# Designing a minibinder against L-aspartate 1-decarboxylase

The target is L-aspartate 1-decarboxylase from Mucilaginibacter sp. OK283.

Target sequence: MLIVLKSEIQHILVTAVDPSGEDFLQLDEAILVAAKILENEKVLICSQANGARIETYVRKATSGDGTCCISGPATKLMTKGDRIGIMTFAQWGTNDSRSGYPVIINAGKGIR

Starting binder sequence: NKDDLVVEVEMDSLKKTANIVLYIKGQPPINVIVKEVIVKDGIATIVFDKSQVGELAKHIGTPSVLVIEQDGEFTVANVRVKRAQ

Predicted starting complex, target first:
């Protein structure tokens, strides 16, 4: 069995933080669908600002507004306005098909 | 054309044949029909086909998410529909 990159979202903007909330990352459903990431999936989030790497899990947010909200203890190391990476991993057998993976999403683009 | 609606995204290249979906809060996903793509100075301007202008005009300025797939590569961008300049 191998642990391999399943999905990566690159350079996504943190739009909100909730320090008093439960421990999760809330992410726009359209982005989750594009990245093939499921609700409650474990993810590794990485800060471009300070290099912090934190495991959490995903909750979905309503599609359309680009929500990326970090809730709970991770807010000690990551804040609104940060650019982060989000990665998820799969355990695949050496003979398993990996067609369509890894899914790589560039989220660092956009005009405000 | 001053009556056109557009979105802008930071991209160096974008094909008119790209698969483009627009997500507006409270609306079903919109499969974008592209009238024209203009790429200039690292910005791709996507001009919506006239068939979609009536509906999209209701959502000018509303924060939206654009998902672009071309040549196996995905881009996600925060955008707002606006009138062409």

All structures and binding outcomes described here are computer predictions, not measurements.

## Strands 1 and 6 and the target's C-terminal segment

The first variant changes V to I at position 9, in binder strand 1, where valine grazes target G110 and I111. The prediction is essentially unchanged, so the starting sequence remains the working design, the one on which new variants are built. Isoleucine rests against target K109, but its extra carbon brings no evident benefit.

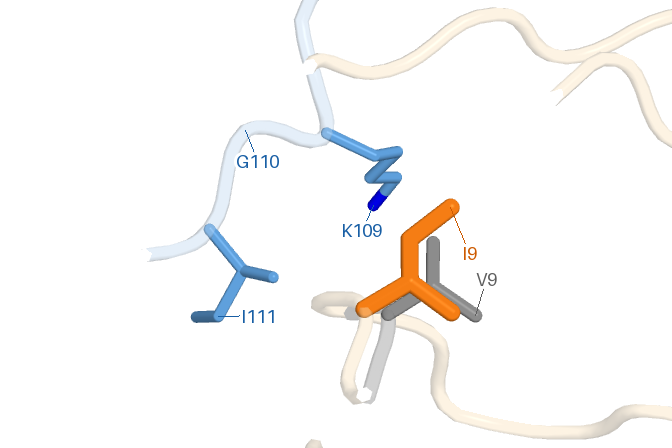
V to I at position 9, with the old side chain in gray, the new one in orange and target K109, G110 and I111 in blue. The close-ups each come from a single predicted structure, whose polar contacts are dashed; some don't hold up in repeat predictions, and the text doesn't count them.

In strand 6, binder F74 lies against target I105 and forms a backbone hydrogen bond with target N106. Substituting F to K at position 74 gives a predicted gain, and this becomes the working design. Lysine keeps both contacts and adds a hydrogen bond to the backbone of target A34. Either that bond or the removal of a bulky ring could be responsible.

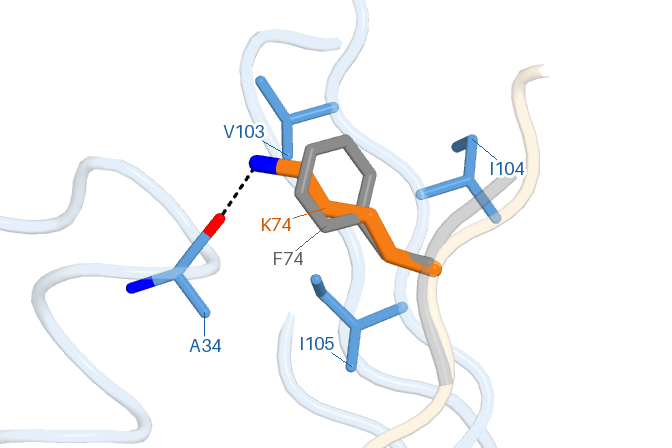
F to K at position 74, beside target A34, V103, I104 and I105.

Along the same strand comes V to F at position 76, where valine contacts target I105 and A107 and pairs with the backbone of N106. The variant comes out level, and valine stays. The ring additionally reaches target I9, I12 and I31, and a backbone hydrogen bond forms with target G108. A broader contact surface is not automatically a better one.

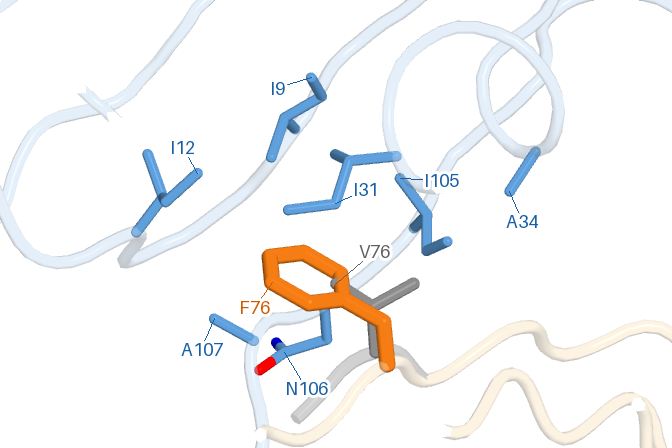
V to F at position 76, among target I9, I12, I31, A34 and I105 to A107.

Changing K to A at position 74 removes the side chain that reaches target A34 and I105. The modelled interface holds steady, and the working design retains lysine. Alanine keeps only the backbone bond to target N106, while binder V76 and N78 gain contacts around target G110 and I111. Those may compensate, but the result suggests that the earlier gain owes more to losing phenylalanine than to bonding with A34.

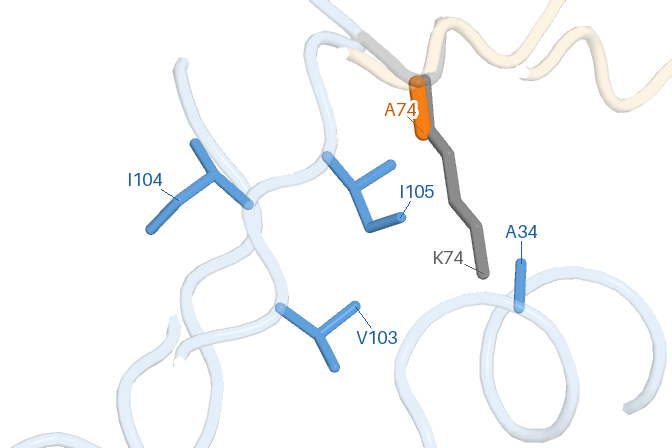
K to A at position 74, with target A34, V103, I104 and I105.

## Around the target loops at G64 and K109

Binder S64, in strand 5, shares a backbone hydrogen bond with target G64. With S to Y at position 64, the variant comes out behind in the prediction and is dropped. Tyrosine only brushes G64, the bond disappears, and binder K25 and P63 lose contact with target D65, although binder V65 gains it. The large ring probably disturbs the close approach of the two backbones.

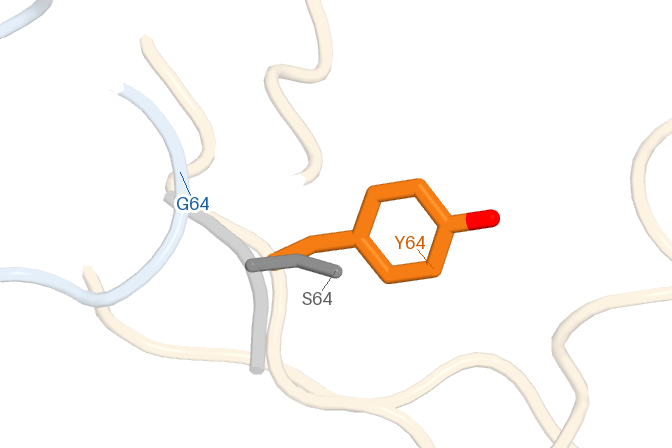
S to Y at position 64, next to target G64.

The substitution N to L at position 78, in strand 6, replaces a residue in marginal contact with target G66, G110 and I111. Predicted binding is about the same, so asparagine stays. Leucine meets target D65 as binder K25 and P63 lose their packing against it, which looks like an even trade.

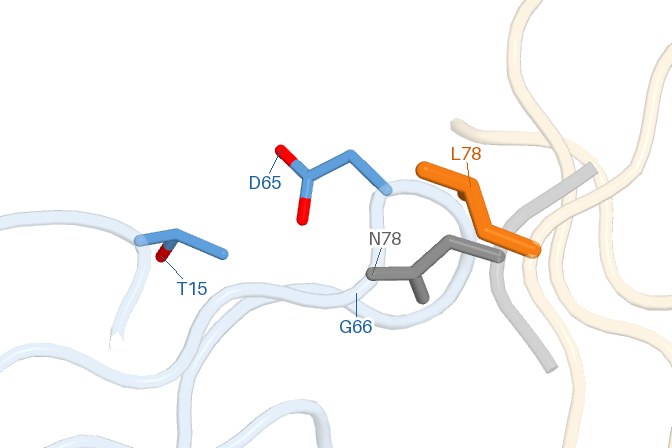
N to L at position 78, with target T15, D65 and G66.

Back in strand 1, E to K at position 10 reverses the charge of a residue lying against target K109 and I111. This is predicted to strengthen binding and is carried forward. Lysine keeps those contacts and adds a backbone hydrogen bond with K109, which binder V9 and T75 now also touch. Charge attraction is an unlikely explanation beside another lysine; a closer fit to the loop seems more plausible.

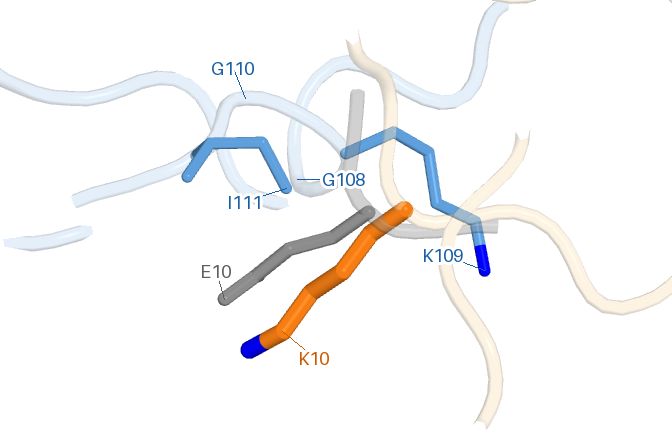
E to K at position 10, along target G108, K109, G110 and I111.

Binder V67, in strand 5, sits against A34 of a target helix. The substitution V to D at position 67 produces a large predicted loss and is discarded. The binder can no longer be placed reliably on the target, so no new contacts can be described. A likely cause is the cost of stripping water from a carboxylate at a nonpolar contact; aspartate is also a poor strand former.

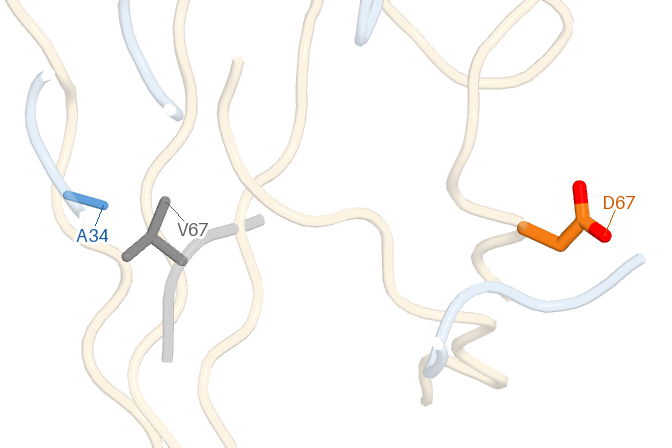
V to D at position 67, near target A34, with the variant laid onto the earlier design's pose.

In strand 2, I to V at position 24 shortens a residue that only skims target S63 and G64. The prediction hardly moves, and isoleucine is retained. Valine makes the same faint contacts, suggesting that the missing carbon does little at the interface.

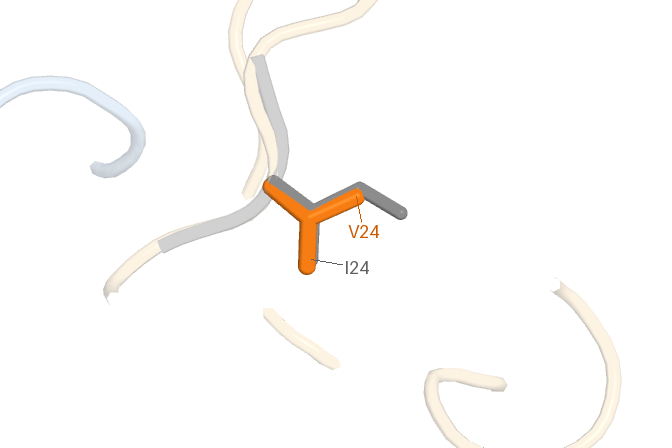
I to V at position 24, with no target residue close enough to be drawn.

Binder K10 contacts target K109 and I111 and bonds to the K109 backbone. Changing K to R at position 10 brings neither predicted gain nor loss, so lysine stays. Arginine preserves the K109 interactions and exchanges the I111 contact for a hydrogen bond to the backbone of target G110. Either long, basic side chain appears to serve.

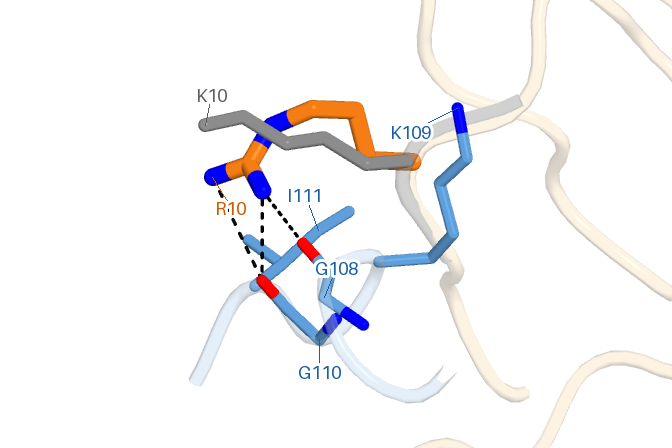
K to R at position 10, along target G108, K109, G110 and I111.

## The strand pairing at target N106 and its surroundings

The next variant has K to P at position 74, where lysine touches target I105 and hydrogen bonds to the backbones of target A34 and N106. The modelled interface deteriorates sharply, and proline is rejected. The I105 contact survives, but both bonds vanish, as do the bond from binder S64 to target G64 and the contact of binder V67 with A34. Proline lacks an amide hydrogen and restricts the backbone, so it probably breaks the strand pairing and shifts the binder.

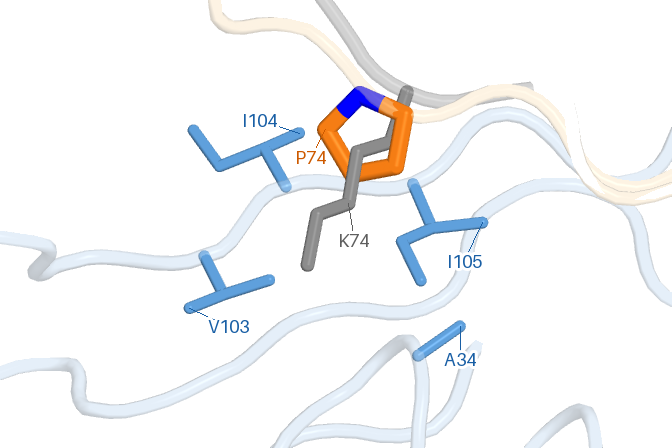
K to P at position 74, beside target A34, V103, I104 and I105.

With K to T at position 74, a short, branched side chain replaces that same lysine beside target A34, I105 and N106. The variant comes out even, leaving lysine in place. Threonine holds the I105 contact and the N106 backbone bond, while neither it nor binder V67 engages A34. Lysine, alanine and threonine all keep the bond that proline loses, which points to backbone pairing as the main requirement here.

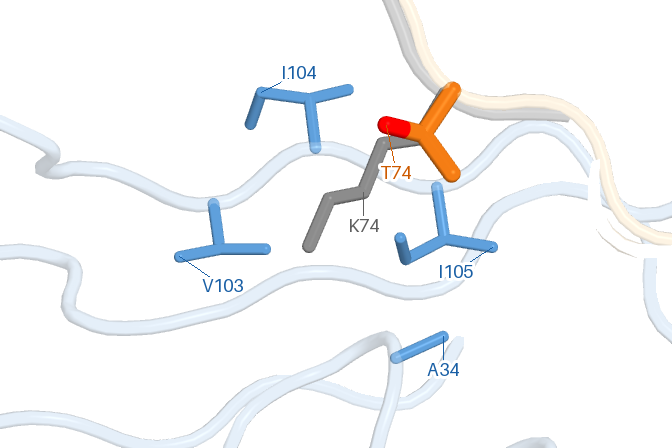
K to T at position 74, beside target A34, V103, I104 and I105.

Also in strand 6, binder A77 lightly touches target K109 and G110. Substituting A to L at position 77 is predicted to weaken binding, so alanine stays. Leucine scarcely reaches G110, and target K109 loses its backbone bond with binder K10 and its contacts with binder V9 and T75. The added bulk seems to undo the loop arrangement that arrived with K10.

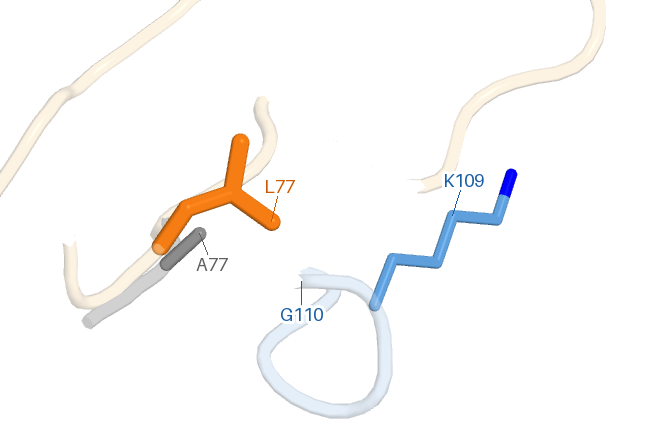
A to L at position 77, near target K109 and G110.

In strand 4, I to V at position 43 trims a side chain that leans on target I111. There is no appreciable predicted change, and the working design keeps isoleucine. Valine still reaches I111, so the smaller hydrophobic group apparently suffices.

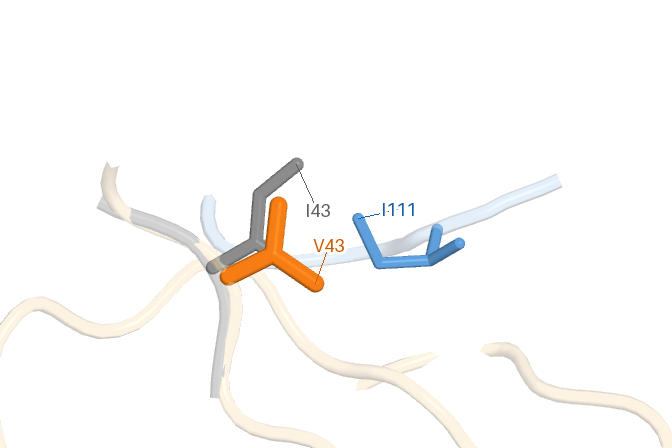
I to V at position 43, next to target I111.

The substitution N to P at position 78 alters a residue at the fringe of target G66, G110 and I111. It ties with the working design in the prediction and is not adopted. Proline settles against G110, and binder V76 gains contact with target I31. Unlike binder K74, N78 has no backbone bond to the target to lose, which may explain why proline is tolerated here.

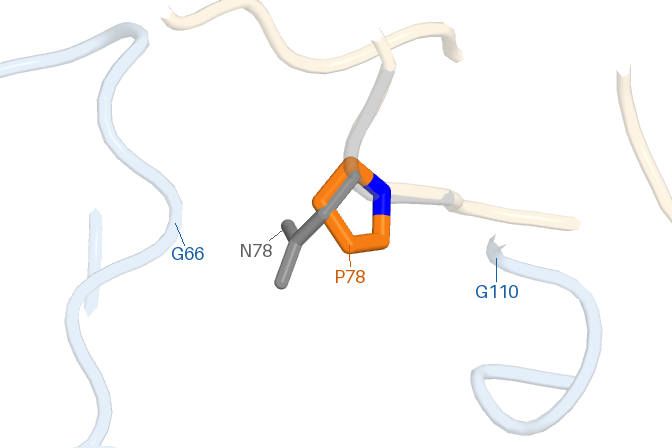
N to P at position 78, with target G66 and G110.

## The target helix at A30

Binder Y23, in strand 2, rests on target A30. With Y to W at position 23, the modelled interface improves, and tryptophan joins the working design. It spans target E29, A30, V33 and S63, and binder V65 now meets A30 too. The larger ring probably covers the helix surface more fully. The gain comes even though target K109 loses its contact with binder V9 and its backbone bond with binder K10.

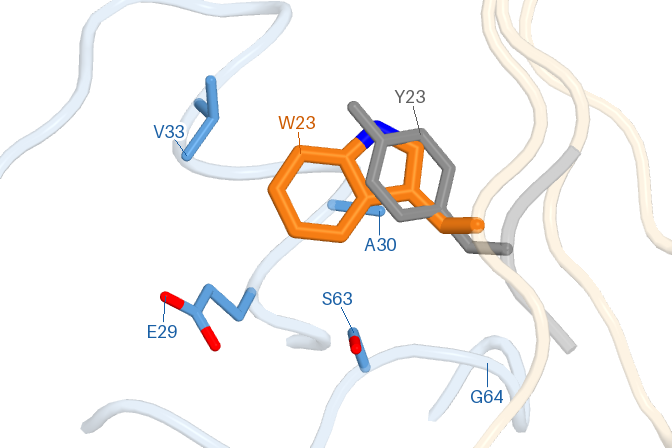
Y to W at position 23, with target E29, A30, V33, S63 and G64.

## The target's tail and the neighboring loop

Binder N78 now lies just within reach of target D65, G66 and G110 to R112. Changing N to K at position 78 leaves predicted binding much as it is, and asparagine remains. Lysine lies against D65 and G66 without forming a salt bridge. Since leucine, proline and lysine all make little difference, this position seems permissive.

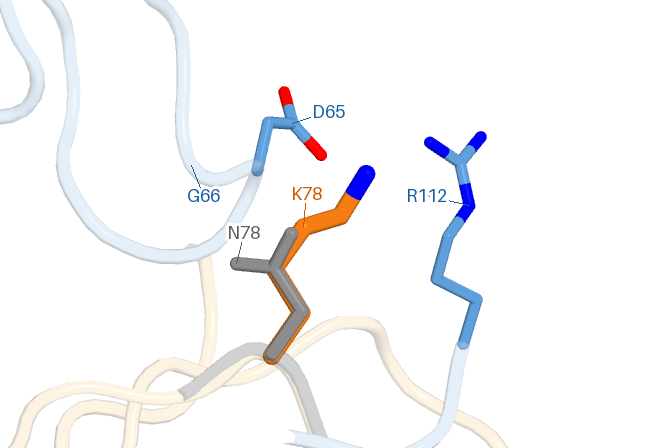
N to K at position 78, with target D65, G66 and R112.

In strand 1, E to R at position 8 replaces a glutamate that contacts target R112 and forms a salt bridge with it. The prediction shows no clear difference, so glutamate is kept. Arginine loses the bridge and merely grazes target I111. An ion pair with the target's terminal residue may be too exposed or mobile to contribute much.

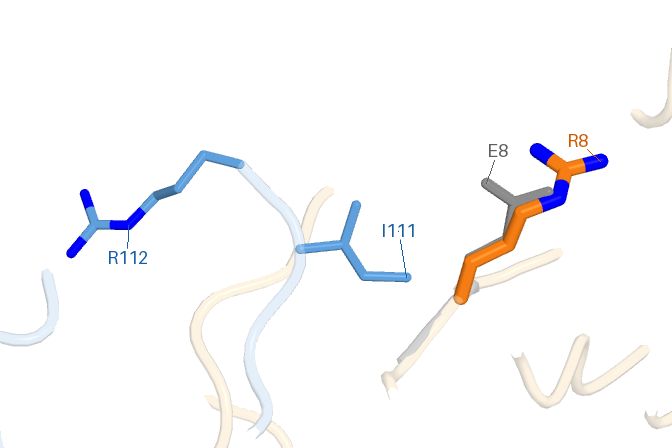
E to R at position 8, near target I111 and R112.

The substitution A to L at position 77 returns, now alongside binder W23, with alanine again in light contact with target K109 and G110. This time the variant comes out level, and alanine stays. Leucine fits against both residues, binder N78 gains contact with target I111, and binder T75 loses K109. The bond between binder K10 and target K109 is already absent, so leucine may have less to disrupt: a substitution's effect can depend on its background.

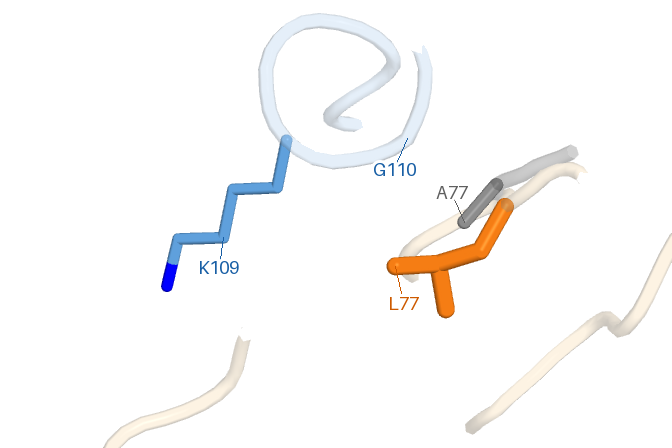
A to L at position 77, near target K109 and G110.

## The whole interface

The best design combines F to K at position 74, E to K at position 10 and Y to W at position 23. It comes out far ahead of the starting design in the prediction, and its interface is modelled with confidence.

Final binder sequence: NKDDLVVEVKMDSLKKTANIVLWIKGQPPINVIVKEVIVKDGIATIVFDKSQVGELAKHIGTPSVLVIEQDGEKTVANVRVKRAQ

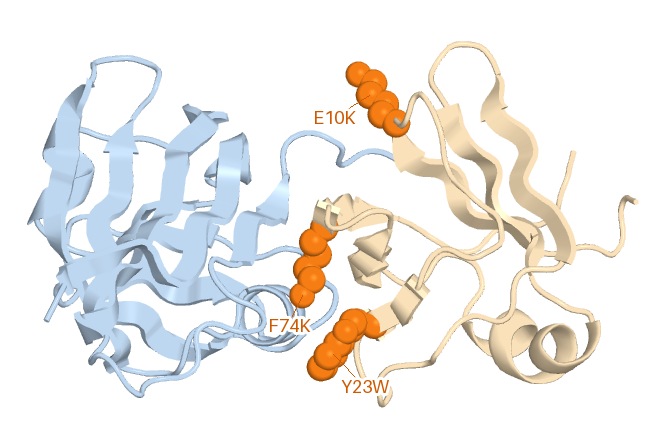
The final complex, with the target in pale blue, the binder in pale orange and the side chains that differ from the start as orange spheres.

The predictions favor a binder whose strand 6 pairs with the backbone of target N106 through positions 74 and 76. Lysine, alanine or threonine suits position 74, where phenylalanine does less well, and valine is enough at 76. Against the target helix, they favor tryptophan at binder position 23 and a nonpolar residue such as valine at 67. At the target loops, they favor a small residue such as serine at binder position 64, bonded to the backbone of target G64, and lysine or arginine at position 10, beside target K109. Binder K25 forms a salt bridge with target D65, though no variant tests its importance.

The substitutions to avoid, according to the predictions, are above all proline at binder position 74 and aspartate at 67, followed by tyrosine at 64. Alanine is the safer choice at 77, where leucine is neutral or harmful depending on the background. Binder positions 8, 9, 24, 43 and 78 tolerate the substitutions tried, but none of them yields a predicted gain.